Antibody replacements at the surface of a DUF910 family protein

The target is a DUF910 family protein from Lactobacillales, or possibly one domain of it. The site combines a short strand, its flanking loops and neighboring helices.

Target sequence: MRTLYDVQQLLRRFGIYVYVGKRLWDIELMQIELKSLNDEGLIPNETYIAAVLVLKQEHRIEEGKEK

Starting antibody Fv: VH: EVQLVESGGGLVQPGRSLRLSCTASGFTLSSYTMSWVRQAPGKGLEWVAEIYLYRGTIHTEYAESVKGRFTISRDDSKSIVYLQMNSLRTEDTALYYCTRPTLLVTGPTRIYLMAMDVWGKGTTVTVSS VL: DIQMTQSPSSVSASVGDRVTITCRASQSVQYSLNWYQQKPGKAPKLLIYAASTLESGVPSRFSGSGSGTDFTLTISSLQPEDFASYFCQQADNGIYTFGGGTKVEME

Predicted starting complex, target first:
């Protein structure tokens, strides 16, 4: 679990597709869906943590582009 | 009732400027992405620009054909979106629509995407010598 | 940029006919495809989003199918109010690209 693409592929395994096209909105929607999967026990907690760390890093990078 | 009403179109010479307005009613403007889409006479649709708020910060996007010449802006207190069009060219001649892209989700397969569910009637811009 | 190719550019049809319109993306957009109807002198109206989901209030004679690069809009039994232009639109990657349109007109 290292890239945004990896998180997207994880979500696609559960029928979750995010095409809003606003990077920060996409990241936040993925976090919401990841939390739901983890809360339902559908993914291991360590997988959830790793995916969220990727998304938080991508969020920080994208916010830096806005400055 | 959700409505979008465009105004400010007209006939202008190449190289001049024009500002379009889109007055929104029936929804909270700051909660939505707003876009401009144009349609040249007898032609298809071309997306031009969009504007949205994210955590209090304004974000804008432009089609390559208008980047650097057009500026989209908003006044949420008046519920108005603007399109400032500078350095107009004959190929900018079109009917300009104000549109509202809305975040939609399907189920049970959860597909999140934007679709333009509200359109104004458009305002005509003619760029001619 | 993703280019959207619609075919045919026009169709002459009669009330009751089955009409099929196709849209092809230059690269995969997966399910990120919408269809709009535009009647003469009117603004476009959303018909279908995410390739196959009907917008509220759209008659069931309209259907959408496809994914990736090839998409189809079908009108199973054409009605008088269906004579219009139809546009596909991709929304992947935050850029909106429309097809060239298909005009459905009375034979």
């Amino acid at each position: 679990m290292r890239t945004l693409y990896d998180v997207q592929q994880l979500l696609r395994r559960f029928g979750i597709y995010v095409y809003v096209g606003k990077r920060l909105w996409d990241i936040e929607l993925m976090q919401i869906e990841l939390k739901s999967l983890n809360d339902e026990g559908l993914i291991p907690n360590e997988t959830y943590i790793a995916a969220v760390l990727v998304l938080k890093q991508e969020h920080r990078i994208e916010e830096g582009k806005e400055k | 009732e959700v409505q979008l009403v465009e105004s400010g179109g007209g006939l202008v010479q190449p190289g001049r400027s024009l500002r379009l307005s889109c007055t929104a009613s029936g929804f909270t403007l700051s909660s939505y992405t707003m876009s401009w889409v144009r349609q040249a006479p007898g032609k298809g649709l071309e997306w031009v620009a969009e504007i949205y708020l994210y955590r209090g910060t304004i974000h804008t996007e432009y089609a390559e054909s208008v980047k650097g010449r057009f500026t989209i802006s908003r006044d949420d207190s008046k519920s108005i979106v603007y399109l400032q069009m500078n350095s107009l060219r004959t190929e900018d001649t079109a009917l300009y629509y104000c549109t509202r892209p809305t975040l939609l989700v399907t189920g049970p397969t959860r597909i999140y995407l934007m679709a333009m569910d509200v359109w104004g009637k458009g305002t005509t811009v003619t760029v001619s010598s | 940029d993703i280019q959207m190719t619609q075919s045919p550019s026009s169709v002459s049809a009669s009330v009751g006919d089955r009409v099929t319109i196709t849209c092809r993306a230059s690269q995969s957009v997966q399910y990120s495809l919408n269809w709009y109807q535009q009647k003469p002198g009117k603004a476009p109206k959303l018909l279908i989003y995410a390739a196959s989901t009907l917008e509220s209030g759209v008659p069931s004679r309209f259907s959408g199918s496809g994914s990736g690069t090839d998409f189809t809009l079908t009108i199973s039994s054409l009605q008088p109010e269906d004579f219009a232009s139809y546009f596909c639109q991709q929304a992947d990657n935050g850029i909106y690209t429309f097809g060239g349109g298909t005009k459905v007109e009375m034979e």

Numbering runs sequentially along each chain, and antibody residues are marked heavy or light. At the start, CDR-H3 pairs its backbone with target Gly15, Tyr17 and Tyr19, CDR-H2 meets target Lys22 and Trp25, and CDR-L1 lies against the two tyrosines. All structures and binding effects here are computed predictions, not measurements. Each design is built from and compared with the baseline, the best design so far.

1. True or false: heavy L103M, heavy Y112L and light G94Y would boost affinity for the target. False; predicted affinity falls sharply. In the baseline, heavy Leu103 rests on target Leu29, light Gly94 grazes target Gly21, and heavy Tyr112 lies against target Val18 and Leu29 while hydrogen-bonding to Glu33. The new antibody cannot be placed reliably, so its contacts are unknown. Leucine lacks tyrosine's hydroxyl, which may contribute.

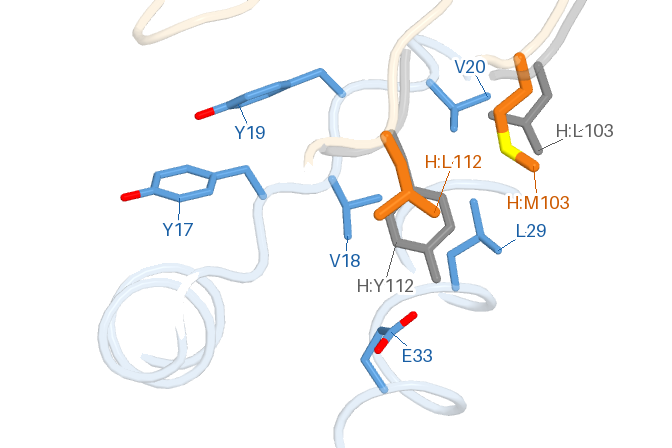
Heavy Y112L and L103M near target Val18, Leu29 and Glu33, with old side chains gray, new ones orange and target residues blue. Each close-up shows one of several predicted models, with close polar atoms joined by dashes; the discussion ignores those that don't recur across predictions.

2. Before heavy Y54F and light Y31D go on the order sheet, do they hurt binding? No, they are predicted to be essentially neutral, and the baseline stays. Heavy Phe54 keeps the ring's contacts with target Leu24, Trp25 and Glu28 but loses the hydrogen bonds to Glu28 and His59, suggesting that the hydroxyl is dispensable. Light Asp31 gives up target Tyr17 and only skims Tyr19.

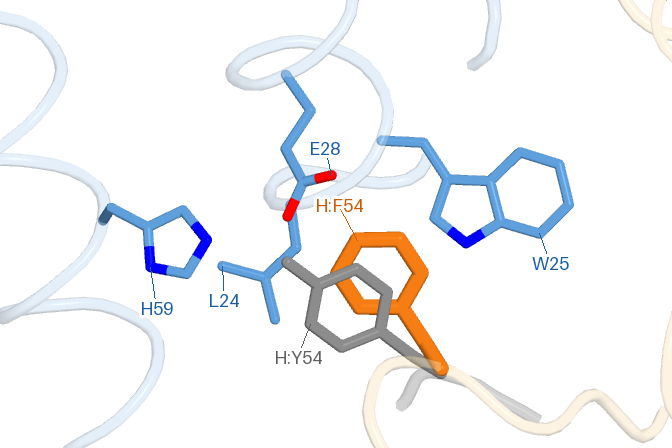
Heavy Y54F beside target Leu24, Trp25, Glu28 and His59.

3. Does binding survive heavy P108R and light Q30E intact? Yes, and predicted binding improves, making this the baseline. Light Glu30 keeps glutamine's contact and hydrogen bond with target Tyr19, and its negative charge adds a salt bridge to Arg12. Target Tyr19 also gains packing from heavy Leu113 and a backbone hydrogen bond with light Tyr31. Heavy position 108 has no lasting contact before or after, so the glutamate seems the likelier contributor, though it is not tested alone.

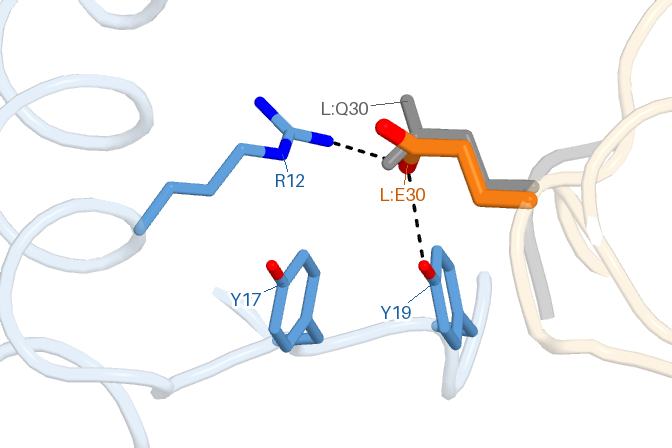
Light Q30E with target Arg12, Tyr17 and Tyr19.

4. Do heavy Y54F, light D92L and light Y96F sacrifice binding strength? No, modelled strength is about the same, and the baseline stands. Heavy Phe54 retains target Leu24 and Trp25 but lets go of Glu28 and His59. Light Leu92 meets target Tyr19 more fully than aspartate does, while heavy Leu113 leaves that ring and light Phe96 loses a faint contact with target Lys22. Gains and losses may cancel.

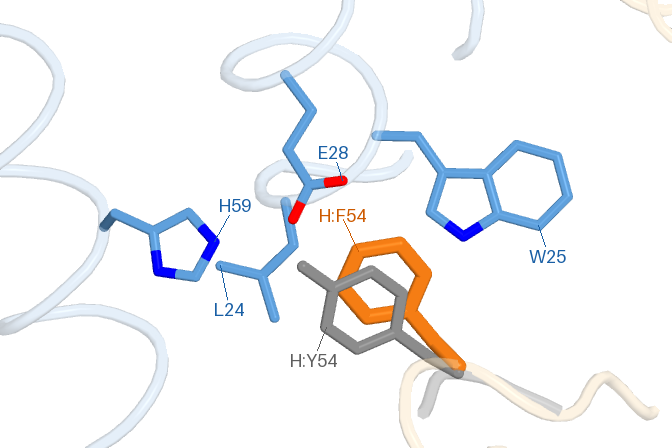
Heavy Y54F among target Leu24, Trp25, Glu28 and His59.

5. True or false: light S32Y and N93L would raise affinity. False; computed affinity drops steeply. Light Tyr32 touches target Tyr19, as serine does, and light Leu93 presses on that ring where asparagine only brushes it. However, target Tyr19 loses heavy Ile111, heavy Leu113 and its hydrogen bond with light Glu30. The added bulk may displace better partners.

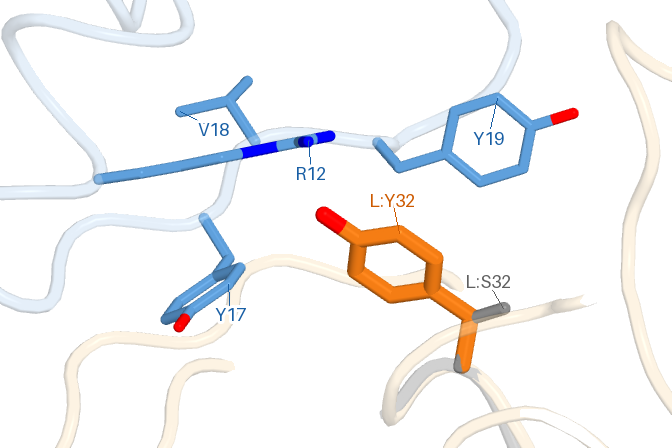
Light S32Y beside target Arg12, Tyr17, Val18 and Tyr19.

6. Before ordering heavy Y52V, heavy R110K and light Y31V, should we expect them to hurt binding? Yes, predicted binding suffers badly. Heavy Val52 still reaches target Lys22 and Trp25, and heavy Lys110 keeps the backbone pairing and the salt bridge to target Glu33 while adding Ile16. Light Val31 trades target Tyr17 and a backbone hydrogen bond for packing against Tyr19, and heavy Tyr54 loses its bond to target His59. These modest shifts do not explain so large a loss.

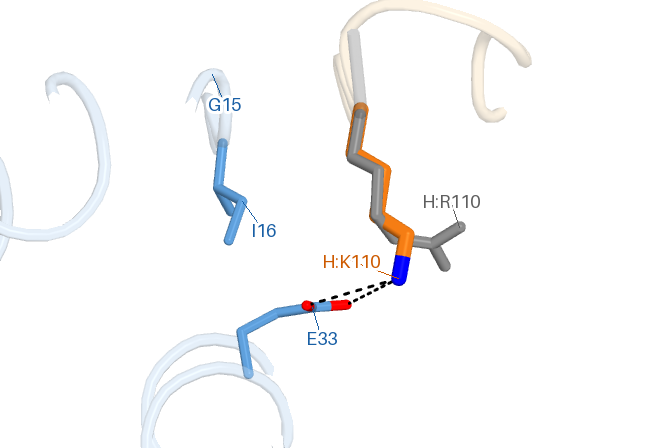
Heavy R110K with target Gly15, Ile16 and Glu33.

7. Does binding come through heavy E50D and M114D intact? No, it is predicted to weaken greatly. In the baseline, heavy Glu50 forms a salt bridge with target Lys22, and heavy Met114 sits against target Val20 and Trp25. No dependable arrangement emerges for the new complex. A shorter acid may struggle to reach the lysine, and burying a charge against nonpolar groups is usually costly.

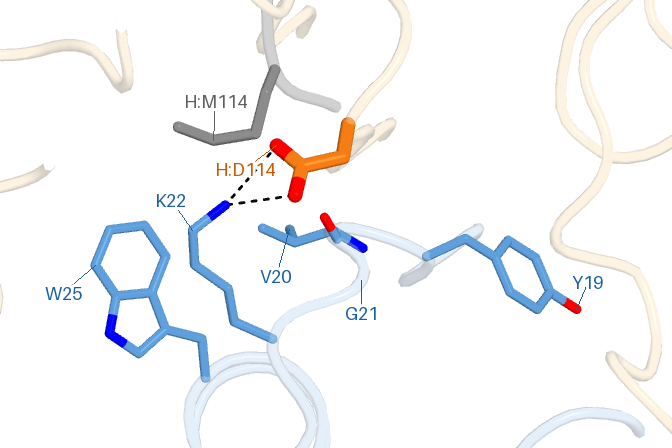
Heavy M114D near target Val20, Lys22 and Trp25.

8. Do heavy Y112P and M114F cost binding strength? Yes, much of the predicted strength is lost, and the antibody's placement is uncertain. Heavy Tyr112 pairs its backbone with target Tyr17 and Tyr19, an arrangement that proline, lacking an amide hydrogen, probably disrupts. A rigid phenylalanine may also fit target Val20 and Trp25 less readily than methionine.

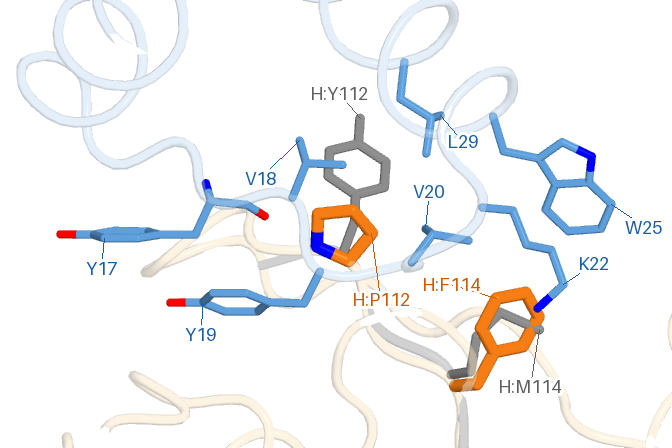
Heavy Y112P and M114F laid onto the earlier design's pose, near target Tyr17, Tyr19, Val20 and Trp25.

9. True or false: heavy M114V and light E30L would increase affinity. False; modelled affinity goes far down. The shorter heavy Val114 keeps target Val20 but misses Trp25. Light Leu30 touches target Arg12 without a salt bridge and leaves Tyr19, as do heavy Ile111 and Leu113. New light-chain hydrogen bonds to target Gly21 and Lys22 apparently cannot compensate.

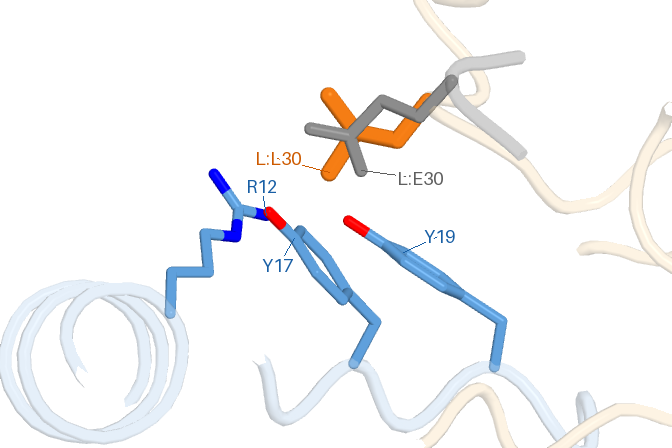
Light E30L beside target Arg12, Tyr17 and Tyr19.

10. If heavy Y54N, heavy L103W and light Y31R go on the order sheet, does binding suffer? Yes, the predicted loss is large. Heavy Trp103 extends from target Leu29 onto Val20 and Trp25. Heavy Asn54 still hydrogen-bonds to target Glu28 but loses its packing there and the bond to His59. Light Arg31 leaves target Tyr17 and only grazes Tyr19. Swapping rings for polar side chains may outweigh the tryptophan's reach, or its bulk may itself be costly.

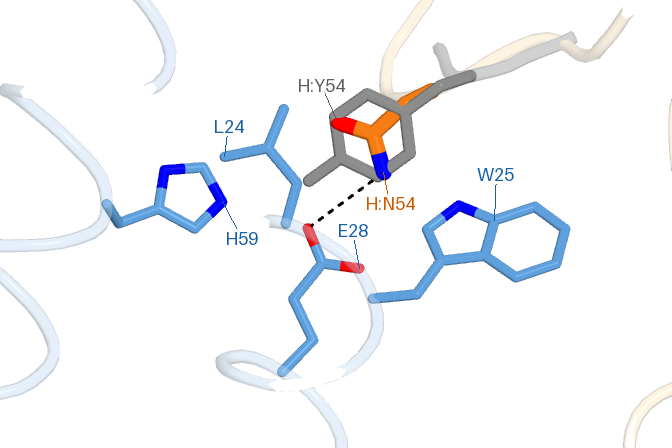
Heavy Y54N with target Leu24, Trp25, Glu28 and His59.

11. Does binding withstand heavy L103I, light Y31L and light D92F? Yes, and it improves in the prediction, so all three enter the baseline. Heavy Ile103 shifts from target Leu29 to Val20 and Trp25, although heavy Met114 loses that tryptophan. Light Leu31 exchanges target Tyr17 and a backbone hydrogen bond for packing against Tyr19, which light Phe92 also meets where aspartate hardly reaches. Nonpolar cover around this ring plausibly helps, but the credit belongs to the set.

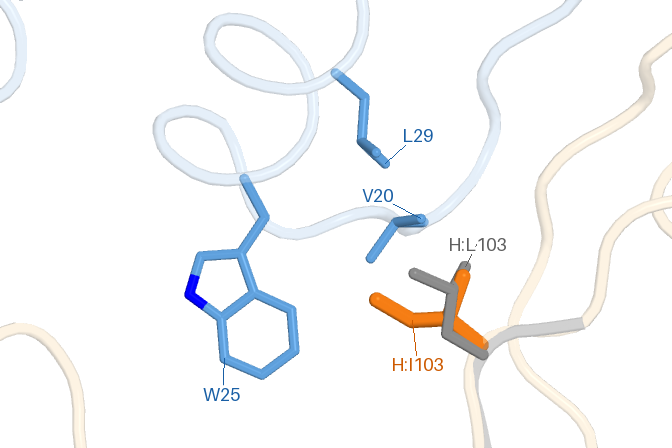
Heavy L103I among target Val20, Trp25 and Leu29.

12. Do heavy R55N, heavy I111R and light S32T sacrifice binding strength? Yes, computed strength falls a long way. Heavy Asn55 loses the salt bridges that arginine makes in this baseline with target Glu28 and Glu63. Heavy Arg111 keeps target Tyr17 but leaves Tyr19, which also loses light Leu31 and is only brushed by light Thr32. Either the lost charge pairing or the uncovered ring could be responsible.

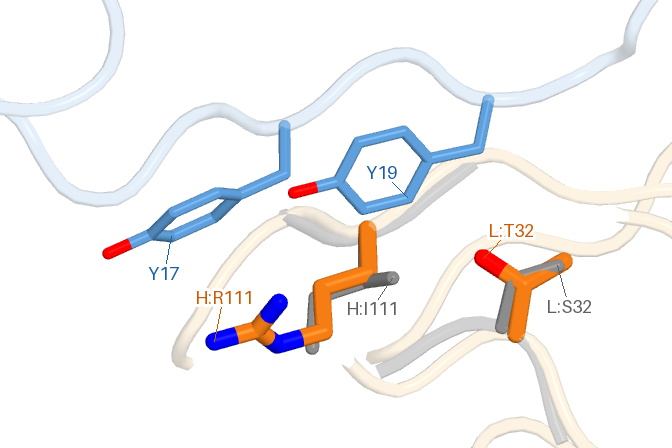
Heavy I111R and light S32T beside target Tyr17 and Tyr19.

13. True or false: heavy R55S and T109V would boost affinity. False; predicted affinity stays about level, and neither is kept. Heavy Val109 lies against target Gly15 and Tyr17 just as the similarly shaped threonine does. Heavy Ser55 drops the salt bridges to target Glu28 and Glu63 at little apparent cost, which points toward the changes around target Tyr19 as the trouble in design 12.

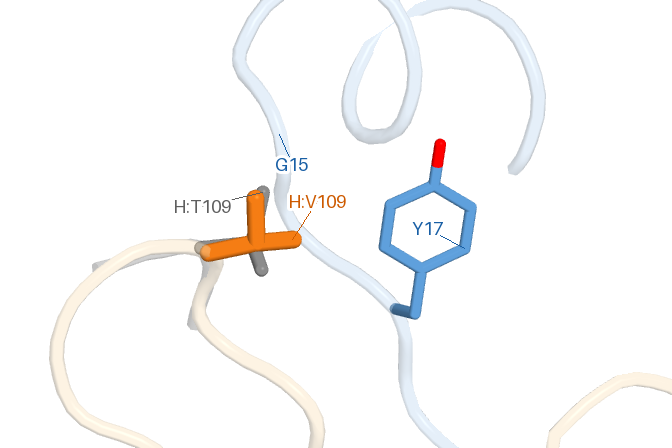
Heavy T109V with target Gly15 and Tyr17.

14. Before heavy Y52I and I111Y are ordered, do they look harmful to binding? Yes, modelled binding suffers severely. Heavy Ile52 holds target Trp25 but loses Lys22. Heavy Tyr111 still meets target Tyr17 and Tyr19, yet light Leu31 and Ser32 both come away from the latter. The larger ring may crowd its neighbors, though the two replacements cannot be separated.

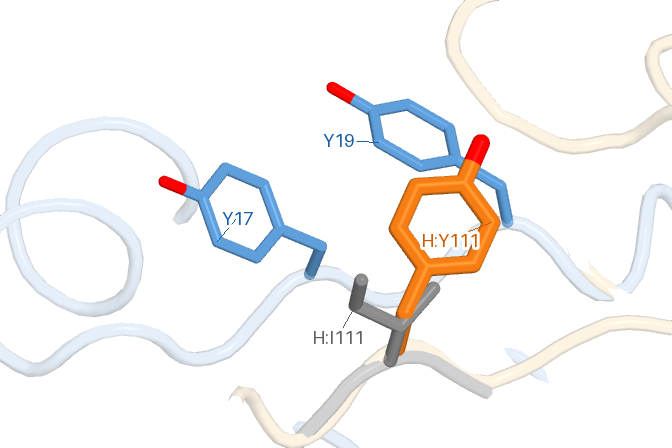
Heavy I111Y next to target Tyr17 and Tyr19.

15. Does binding survive heavy I111N and light G94N intact? No, predicted binding weakens markedly. Heavy Asn111 keeps target Tyr17 but loses Tyr19, and light Leu31 and Ser32 again withdraw. Light Asn94 stays marginal, skimming target Lys22 as well as Gly21. With designs 12 and 14, this suggests that isoleucine's nonpolar, branched shape helps both chains fit around target Tyr19.

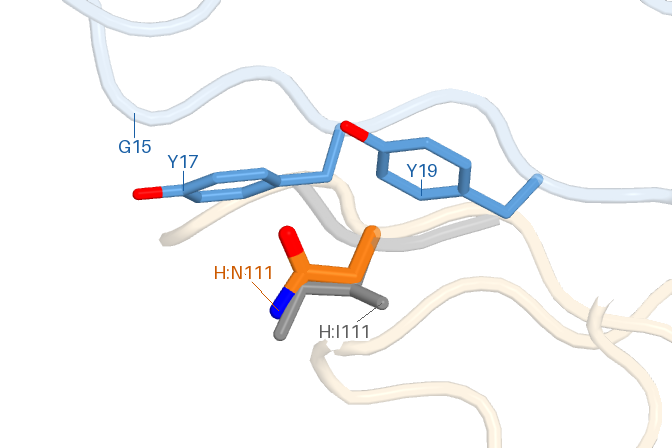
Heavy I111N near target Gly15, Tyr17 and Tyr19.

16. Do heavy Y112L and light A91V give up binding strength? Yes, a great deal, according to the prediction. Heavy Leu112 preserves the backbone pairing and contacts with target Val18 and Leu29, but neither touches nor hydrogen-bonds to Glu33. Light Val91, like alanine, only grazes the target loop. Losing target Glu33 is the most visible candidate for a cause.

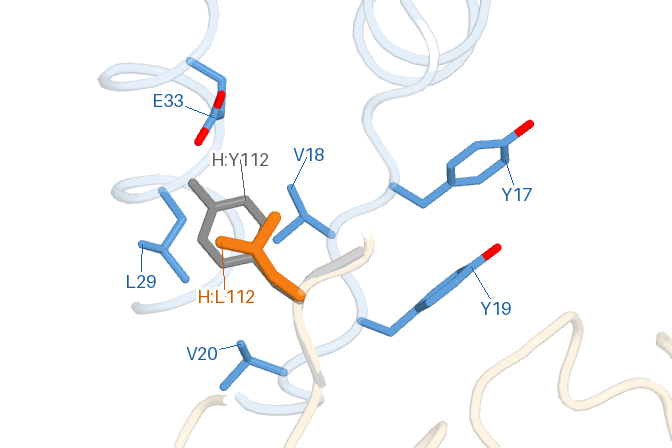
Heavy Y112L with target Tyr17, Val18, Tyr19, Leu29 and Glu33.

17. True or false: heavy T33V and L113V would raise affinity. True, predicted affinity goes up, and this becomes the baseline. Heavy Val33 puts a methyl in place of threonine's hydroxyl and turns a glancing contact with target Trp25 into a firm one. The smaller heavy Val113 eases off target Tyr19. Heavy Met114 regains target Trp25, and light Gly94 pairs its backbone with target Gly21. These gains seem to outweigh light Glu30 losing its polar bonds to target Arg12 and Tyr19, and light Ser32 losing its packing.

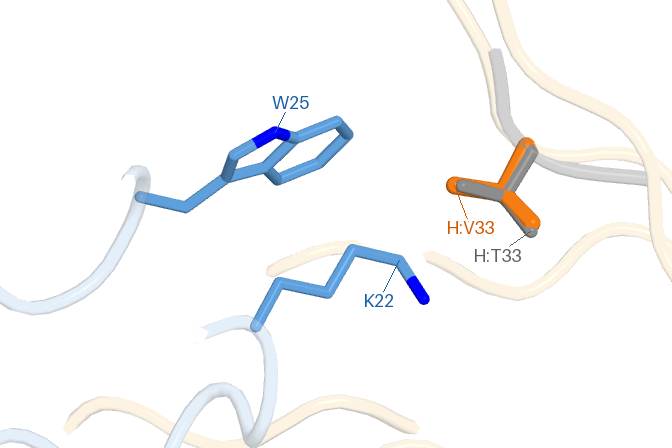
Heavy T33V beside target Lys22 and Trp25.

18. Before heavy Y112K and light A91S go on the order sheet, do they hurt binding? Yes, computed binding is far poorer. Heavy Lys112 keeps the backbone pairing and target Leu29 and forms a salt bridge with Glu33, but loses tyrosine's packing against Val18 and Glu33. Heavy Thr109 and Arg110 release target Gly15, while light Ser91 remains as peripheral as alanine. A charge pair apparently cannot substitute for the ring.

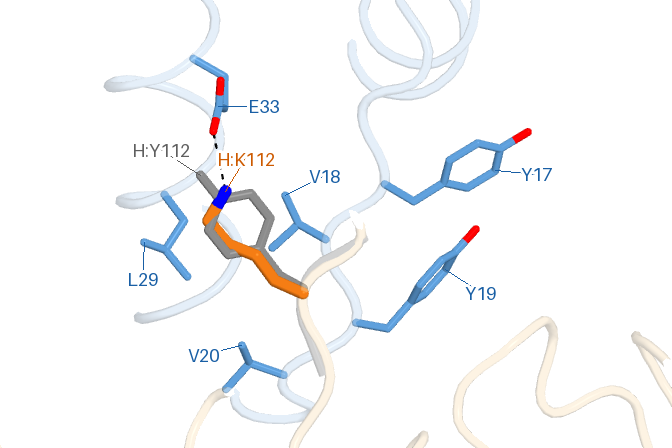
Heavy Y112K among target Tyr17, Val18, Tyr19, Leu29 and Glu33.

Design 17 is the best overall, with a confidently modelled interface and far better predicted binding than the start. It carries heavy T33V, L103I, P108R and L113V with light Q30E, Y31L and D92F.

Final sequence: VH: EVQLVESGGGLVQPGRSLRLSCTASGFTLSSYVMSWVRQAPGKGLEWVAEIYLYRGTIHTEYAESVKGRFTISRDDSKSIVYLQMNSLRTEDTALYYCTRPTILVTGRTRIYVMAMDVWGKGTTVTVSS VL: DIQMTQSPSSVSASVGDRVTITCRASQSVELSLNWYQQKPGKAPKLLIYAASTLESGVPSRFSGSGSGTDFTLTISSLQPEDFASYFCQQAFNGIYTFGGGTKVEME

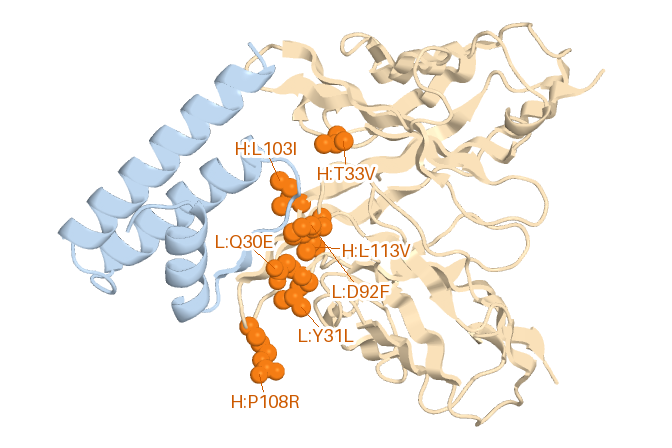
The whole final complex, with the target pale blue, the antibody pale orange and side chains that differ from the start as orange spheres.

The predictions favor a CDR-H3 whose backbone pairs with the target strand through heavy Arg110 and Tyr112. Tyrosine appears to suit heavy 112 because it both covers target Val18 and Leu29 and hydrogen-bonds to Glu33. Around target Tyr19, they favor nonpolar heavy Ile111, light Leu31 and light Phe92, alongside a small light Ser32 and an acidic light Glu30. The patch formed by target Val20 and Trp25 suits hydrophobic heavy Val33, Ile103 and Met114, flanked by aromatic rings at heavy 52 and 54, while heavy Glu50 balances target Lys22.

The hydroxyl of heavy Tyr54 and the salt bridges of heavy Arg55 appear optional. The predictions disfavor designs that replace heavy Tyr52, Ile111, Tyr112 or Met114, enlarge light Ser32 or Gly94, or strip several partners from target Tyr19. Because every design combines replacements, each preference remains an inference.